What stands out at this site is a tryptophan, a broad aromatic surface on a strand with greasy neighbours, and a glutamate not far away asks for something quite different. The target is a DUF1579 family protein from the FCB group, and the binder is a 91-residue minibinder. Structures and outcomes here were all computed by a prediction model, not measured, and real binding may differ.

Target sequence: MESDLNAAQPPRPGPEHAALAPFIGRWRTSGQVLASGSAPALEIAGVDEYEWLPGGFFLLHRVDVRIGGEPARALEIIGWDAGRGTYFMRSFDDQGNAGEMQARVHADGTWRFAGDTERFTGVFSDGGDTLTGRWERREGDEWLPWMDVHLTKGDG
Starting binder sequence: MVFEFSMSASERETYRLILRRGEGTGTIYFRLVRRRRRDDDDDDDEEEEEVEDIRLPADEESLDEIVNVASKKFPRMSILFRAYFRALRKA

The tryptophan is target Trp146, and the glutamate is target Glu70. In the starting design, binder Leu80 on helix 2 covered Trp146 and Ile67, while binder Arg82 and Arg86 on the same helix reached Glu70. The binder's first strand ran beside target Ser38 to Pro40 and Arg137 to Gly140. Each mutant below is compared with the parent, the best design up to that point.

A9K/T14F/R82I was a far poorer predicted binder, so the parent stayed. In the parent, Ala9 and Thr14 only grazed target Thr117 and Gly140, but Arg82 lay against Glu70 and hydrogen-bonded to Gln95. The model could not place the new side chains reliably. Isoleucine has no charge to offer Glu70, which may be part of the reason.

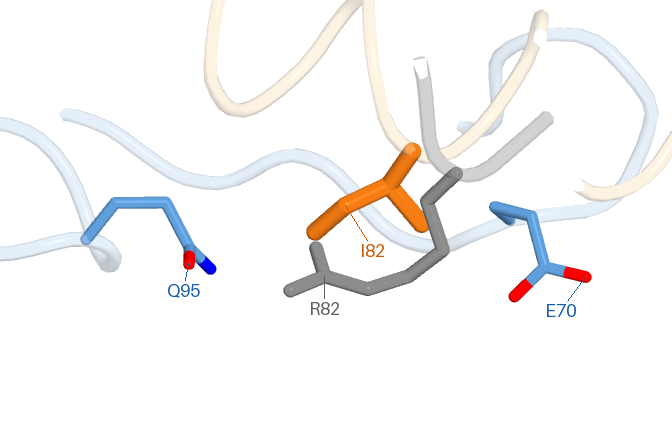
Close-up of R82I with target Glu70 and Gln95; the old side chain is gray, the new one orange and the target's residues blue. These views use one predicted model apiece and draw its polar contacts as dashes; a bond that most other predictions lack is treated as absent in the text.

With F3Y/S6T/E11R, the mutant was roughly the parent's equal as a predicted binder, and it was not carried forward. Tyr3 stayed on target Ala39 and Pro40, as Phe3 had. Thr6 kept its backbone hydrogen bond to Arg137 and also touched Glu139. Arg11 gained a salt bridge with target Asp141 but sat near Arg138, a like charge, so gain and cost may have cancelled.

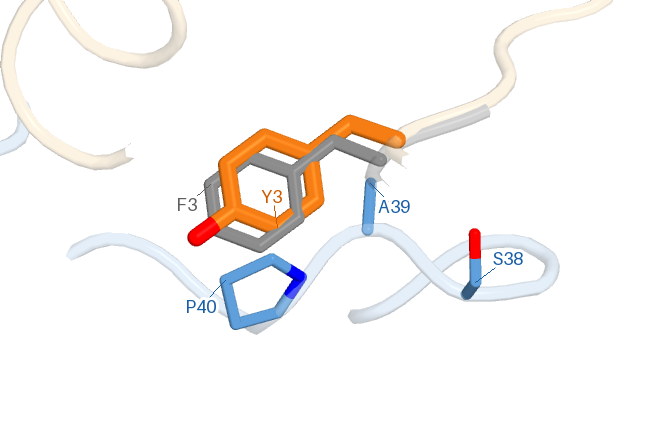
Close-up of F3Y with target Ser38, Ala39 and Pro40.

The E11D/L80E mutant was a poorer predicted binder than the parent, which was kept. Asp11 had only a faint contact with target Arg138, where Glu11 had rested firmly. On helix 2, Leu80 had covered Ile67 and Trp146; Glu80 touched Leu42 and Ile67 and lost the tryptophan. A charged side chain probably suits that greasy patch badly.

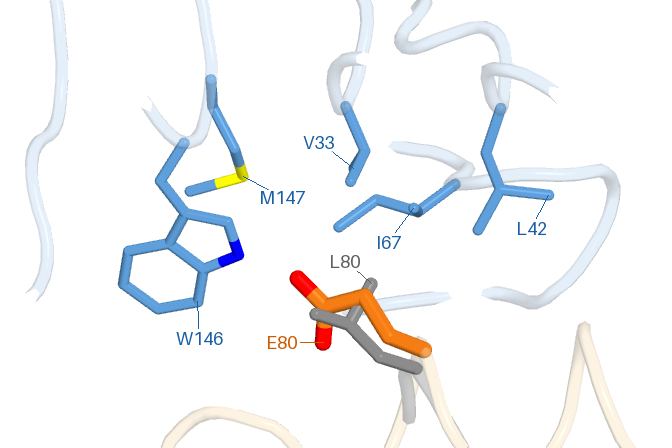
Close-up of L80E with target Val33, Leu42, Ile67, Trp146 and Met147.

Next came F3N/F5E/Y84F, a far poorer predicted binder that left the parent in place. Phe3 and Tyr84 had both lain on target Ala39 and Pro40, with Tyr84 also reaching Leu42; Phe5 had no steady contact. None of the replacements settled into a dependable position. Polar Asn3 likely gave up greasy contact, though the three swaps can't be separated.

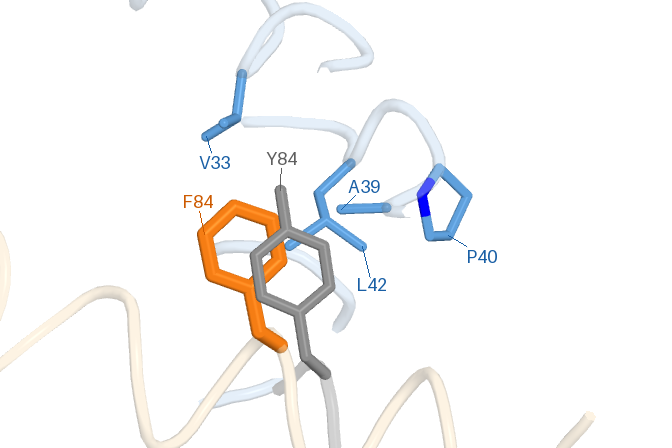
Close-up of Y84F with target Val33, Ala39, Pro40 and Leu42.

V2A/E4A/R86N gave a poorer predicted binder, and the parent remained. Val2 and Glu4 on strand 1 had each made a backbone hydrogen bond to target Ser38, and Arg86 on helix 2 had held a salt bridge with Glu70. The new residues had no trustworthy placement. Asparagine is uncharged, so losing that salt bridge is a plausible contributor.

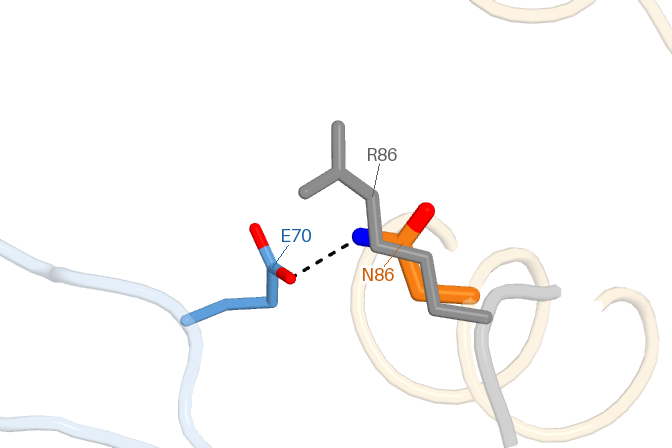
Close-up of R86N with target Glu70.

The F3Y/M77H/I79V mutant was a better predicted binder and became the parent. Tyr3 again covered target Ala39 and Pro40. His77, in the loop before helix 2, kept Met77's contact with Trp146 and added a hydrogen bond to Glu118. Val79 traded Pro71 for Ile67 while holding Glu70 and Ala72. The polar reach of His77 may have helped, but the swaps came together.

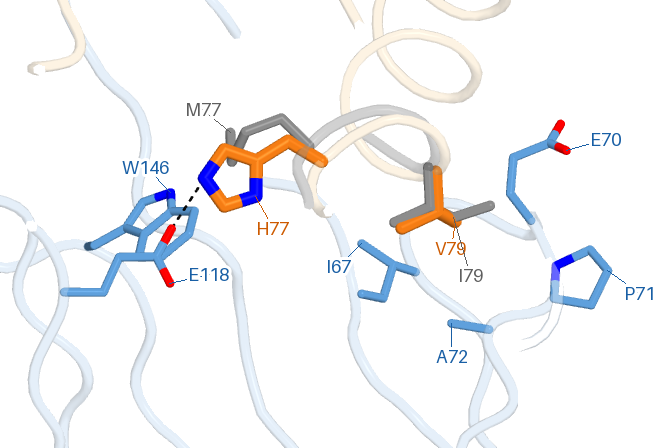
Close-up of I79V and M77H with target Ile67, Glu70, Pro71, Ala72, Glu118 and Trp146.

For E11S/A83E/R86Y the result was a far poorer predicted binder, and the parent was retained. Glu11 had rested on target Arg138, Ala83 on Leu42, and Arg86 had paired with Glu70. The model was unsure where any replacement sat. Taking a positive charge from Glu70 while adding a negative one on the same helix probably hurt.

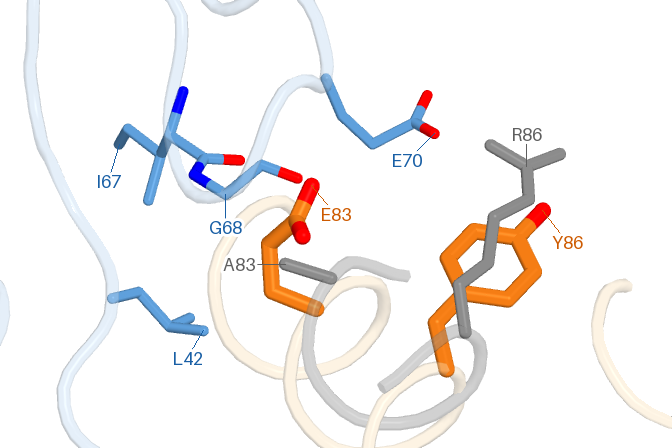
Close-up of A83E and R86Y with target Leu42, Ile67, Gly68 and Glu70.

E4D/S6T was a better predicted binder, and it replaced the parent. Glu4 had touched target Ser36 and Ser38 only lightly; Asp4 made a backbone hydrogen bond to Ser38. Thr6 kept Ser6's backbone bond to Arg137 and its contact with Glu139, but lost a hydrogen bond to Glu139. Firmer pairing at Ser38 is one possible reason, and the two swaps were not tested apart.

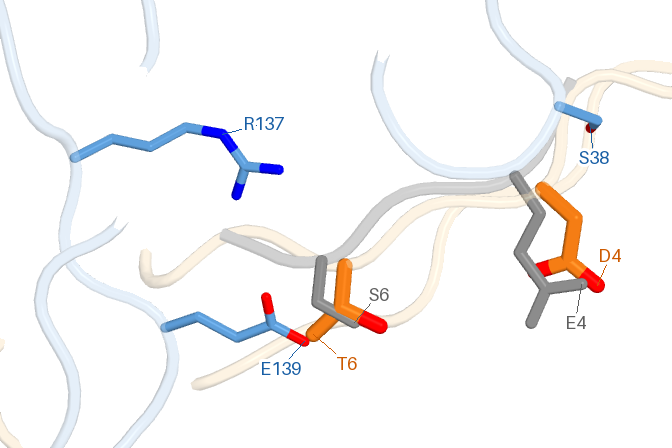
Close-up of S6T and E4D with target Ser38, Arg137 and Glu139.

Then S8T/S62G/S78A, also a better predicted binder, took over as the parent. Thr8 gave up some of Ser8's hydrogen bonding with target Arg138 and Gly140, kept one to the backbone of Arg138, and touched Thr117. Ala78 rested on Gln95, which Ser78 had hardly met. Position 62, on helix 1, had no steady target contact before or after. The slightly larger, greasier Thr8 may have filled space better.

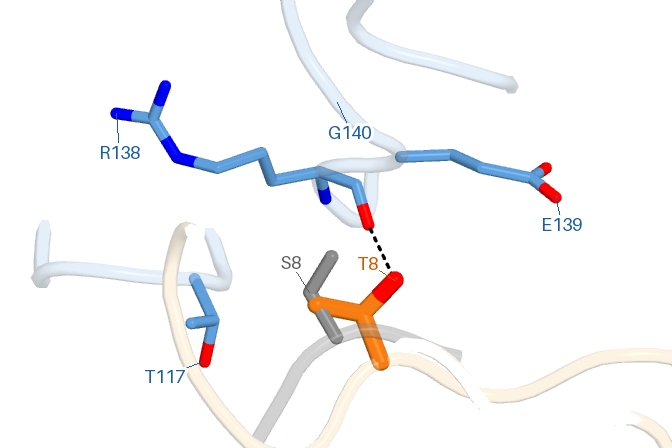
Close-up of S8T with target Thr117, Arg138, Glu139 and Gly140.

D4A/T6R/L80Y was a poorer predicted binder, so the parent held. Yet Ala4 kept its backbone bonds to target Ser38, Arg6 formed a salt bridge with Glu139, and Tyr80 touched Val33, Ile67, Trp146 and Met147, more than Leu80 had. The contacts do not explain this result.

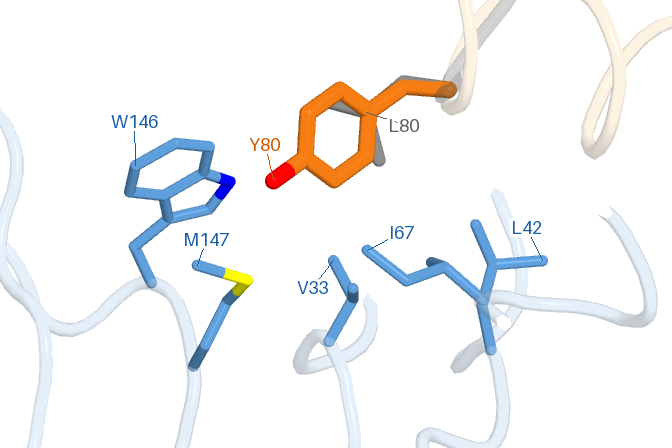
Close-up of L80Y with target Val33, Leu42, Ile67, Trp146 and Met147.

The mutant Y3F/E11D/R86K was a far poorer predicted binder and was dropped. Phe3 still covered target Ala39 and Pro40, Asp11 formed a salt bridge with Arg138, and Lys86 kept the one with Glu70. Elsewhere, Asp4 lost part of its backbone pairing with Ser38 and Phe5 lost Ser36. Those losses look too small to account for so large a drop.

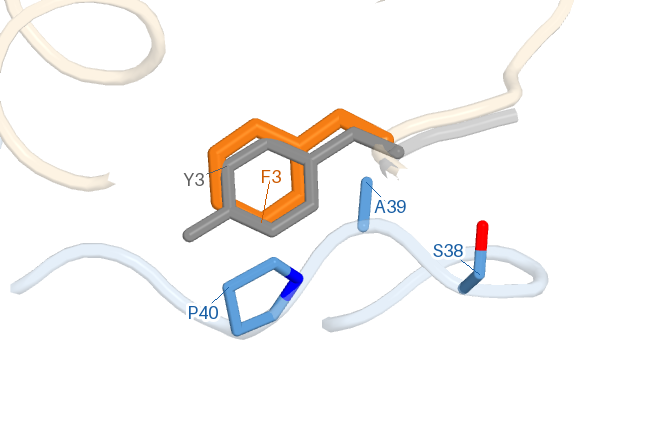
Close-up of Y3F with target Ser38, Ala39 and Pro40.

D4Q/F5Q/E11Q made a far poorer predicted binder, and the parent stood. Gln4 kept only part of the backbone bonding to target Ser38. Phe5 had lain on Ser36 and Ala39, whereas Gln5 made only weak contacts with Ser36, Arg137 and Trp146. Gln11 stayed on Arg138 and gained a hydrogen bond to Asp141. Losing a greasy ring at position 5 is a likely factor.

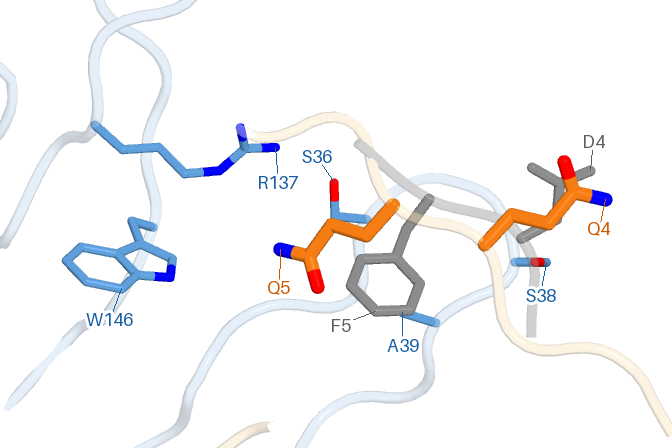
Close-up of D4Q and F5Q with target Ser36, Ser38, Ala39, Arg137 and Trp146.

Y3Q/M7S/Y84F proved a far poorer predicted binder and did not displace the parent. Tyr3 and Tyr84 had shared target Ala39 and Pro40, with Tyr84 also on Leu42; Met7 had made only slight contact with Arg137. The model gave no reliable position for the new side chains. Gln3 lacks an aromatic ring, which may have weakened that shared contact.

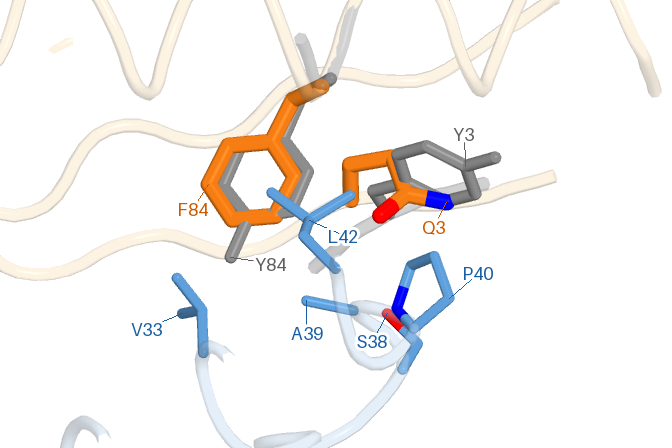
Close-up of Y84F and Y3Q with target Val33, Ser38, Ala39, Pro40 and Leu42.

In V2T/F5H, a poorer predicted binder that was set aside, Thr2 preserved the backbone hydrogen bond to target Ser38. His5 swapped Phe5's contacts with Ser36 and Ala39 for a hydrogen bond to Trp146. Histidine is aromatic but more polar than phenylalanine, so it may suit this spot less well.

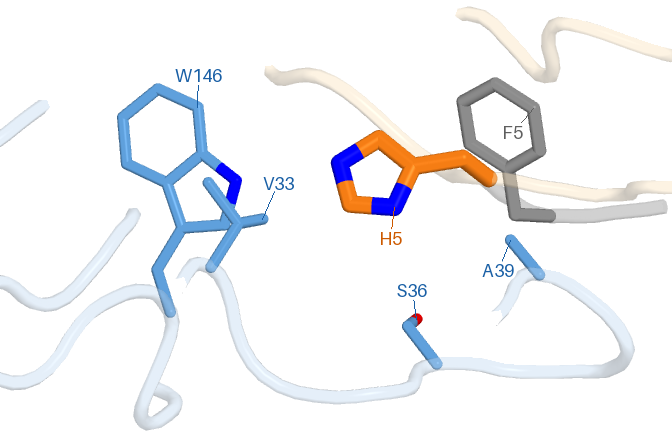
Close-up of F5H with target Val33, Ser36, Ala39 and Trp146.

E11D/R76K/R82L turned out a far poorer predicted binder, leaving the parent unchanged. Glu11 had rested on target Arg138, Arg76 on Asn97, and Arg82 had formed a salt bridge with Glu70. No replacement was placed with confidence. Leucine cannot keep a salt bridge, which may explain some of the drop.

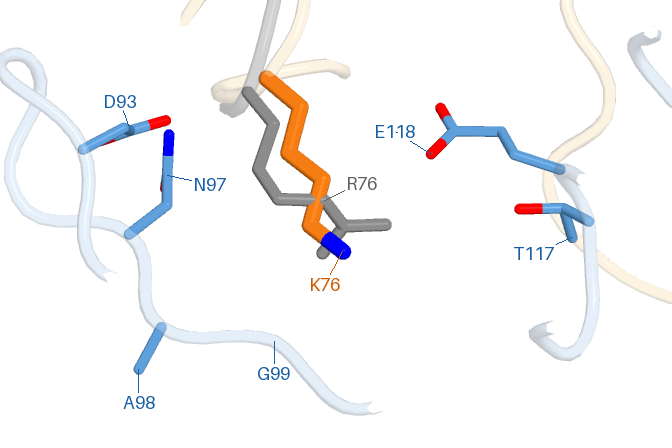
Close-up of R76K with target Asp93, Asn97, Ala98, Gly99, Thr117 and Glu118.

The E11R/F74L/F85L mutant was a better predicted binder and was carried forward. Arg11 formed a salt bridge with target Asp116 and still lay on Arg138, despite the like charge. Leu74 and Leu85, like the phenylalanines before them, had no steady target contact. His77 lost its hydrogen bond to Glu118. The new salt bridge is a reasonable partial explanation, but the other swaps may have mattered too.

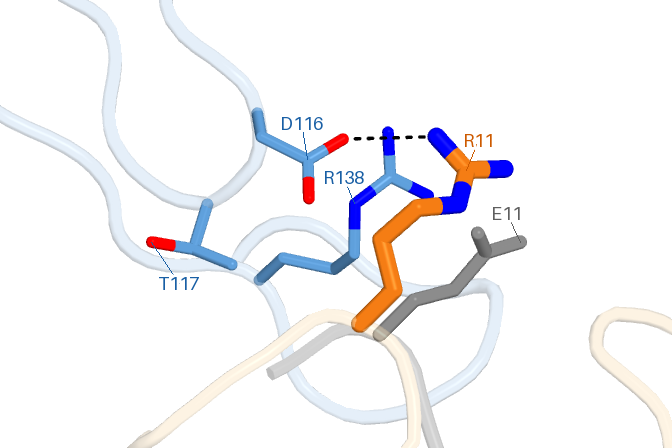
Close-up of E11R with target Asp116, Thr117 and Arg138.

That mutant was the best of the whole series, and a far better predicted binder than the starting design.

Best design sequence: MVYDFTMTASRRETYRLILRRGEGTGTIYFRLVRRRRRDDDDDDDEEEEEVEDIRLPADEEGLDEIVNVASKKLPRHAVLFRAYLRALRKA

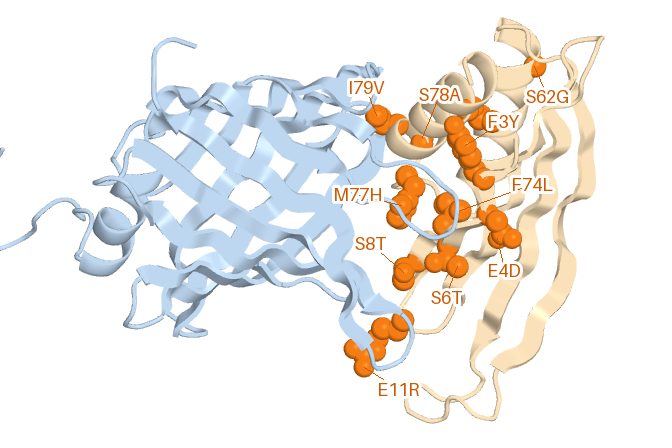
The whole final complex, with the target pale blue, the binder pale orange, and the side chains that differ from the start shown as orange spheres.

So what does this target want? The predictions favor four things, though most swaps came in groups and the lessons stay tentative.

Around target Trp146 and Ile67, they favor leucine at binder position 80. Glutamate there came with a poorer result, and so did tyrosine, despite its wider contact. Histidine at 77 also rests on Trp146.

Facing target Glu70, they favor arginine at 82 and 86. Every mutant that replaced either one fared worse, even with Lys86 keeping the salt bridge, so positive charge may not be enough by itself. Small Ala83 fits beside them; avoid an acid there.

Over target Ala39 and Pro40, they favor an aromatic ring at position 3, either Phe or Tyr, with Tyr84 alongside. Asn3 and Gln3 appeared only in far poorer mutants, as did Phe84, always beside one of them, so position 84 is unresolved. Position 5 favors phenylalanine over Glu, Gln or His.

Along strand 1, positions 2 and 4 pair through their backbones with target Ser38, and the best design has Asp4, Thr6 and Thr8. Keeping those backbone bonds did not guarantee a good result. At position 11, arginine can reach acidic Asp116, and it did no worse than match the parent in either mutant; Asp, Ser and Gln appeared only in poorer ones.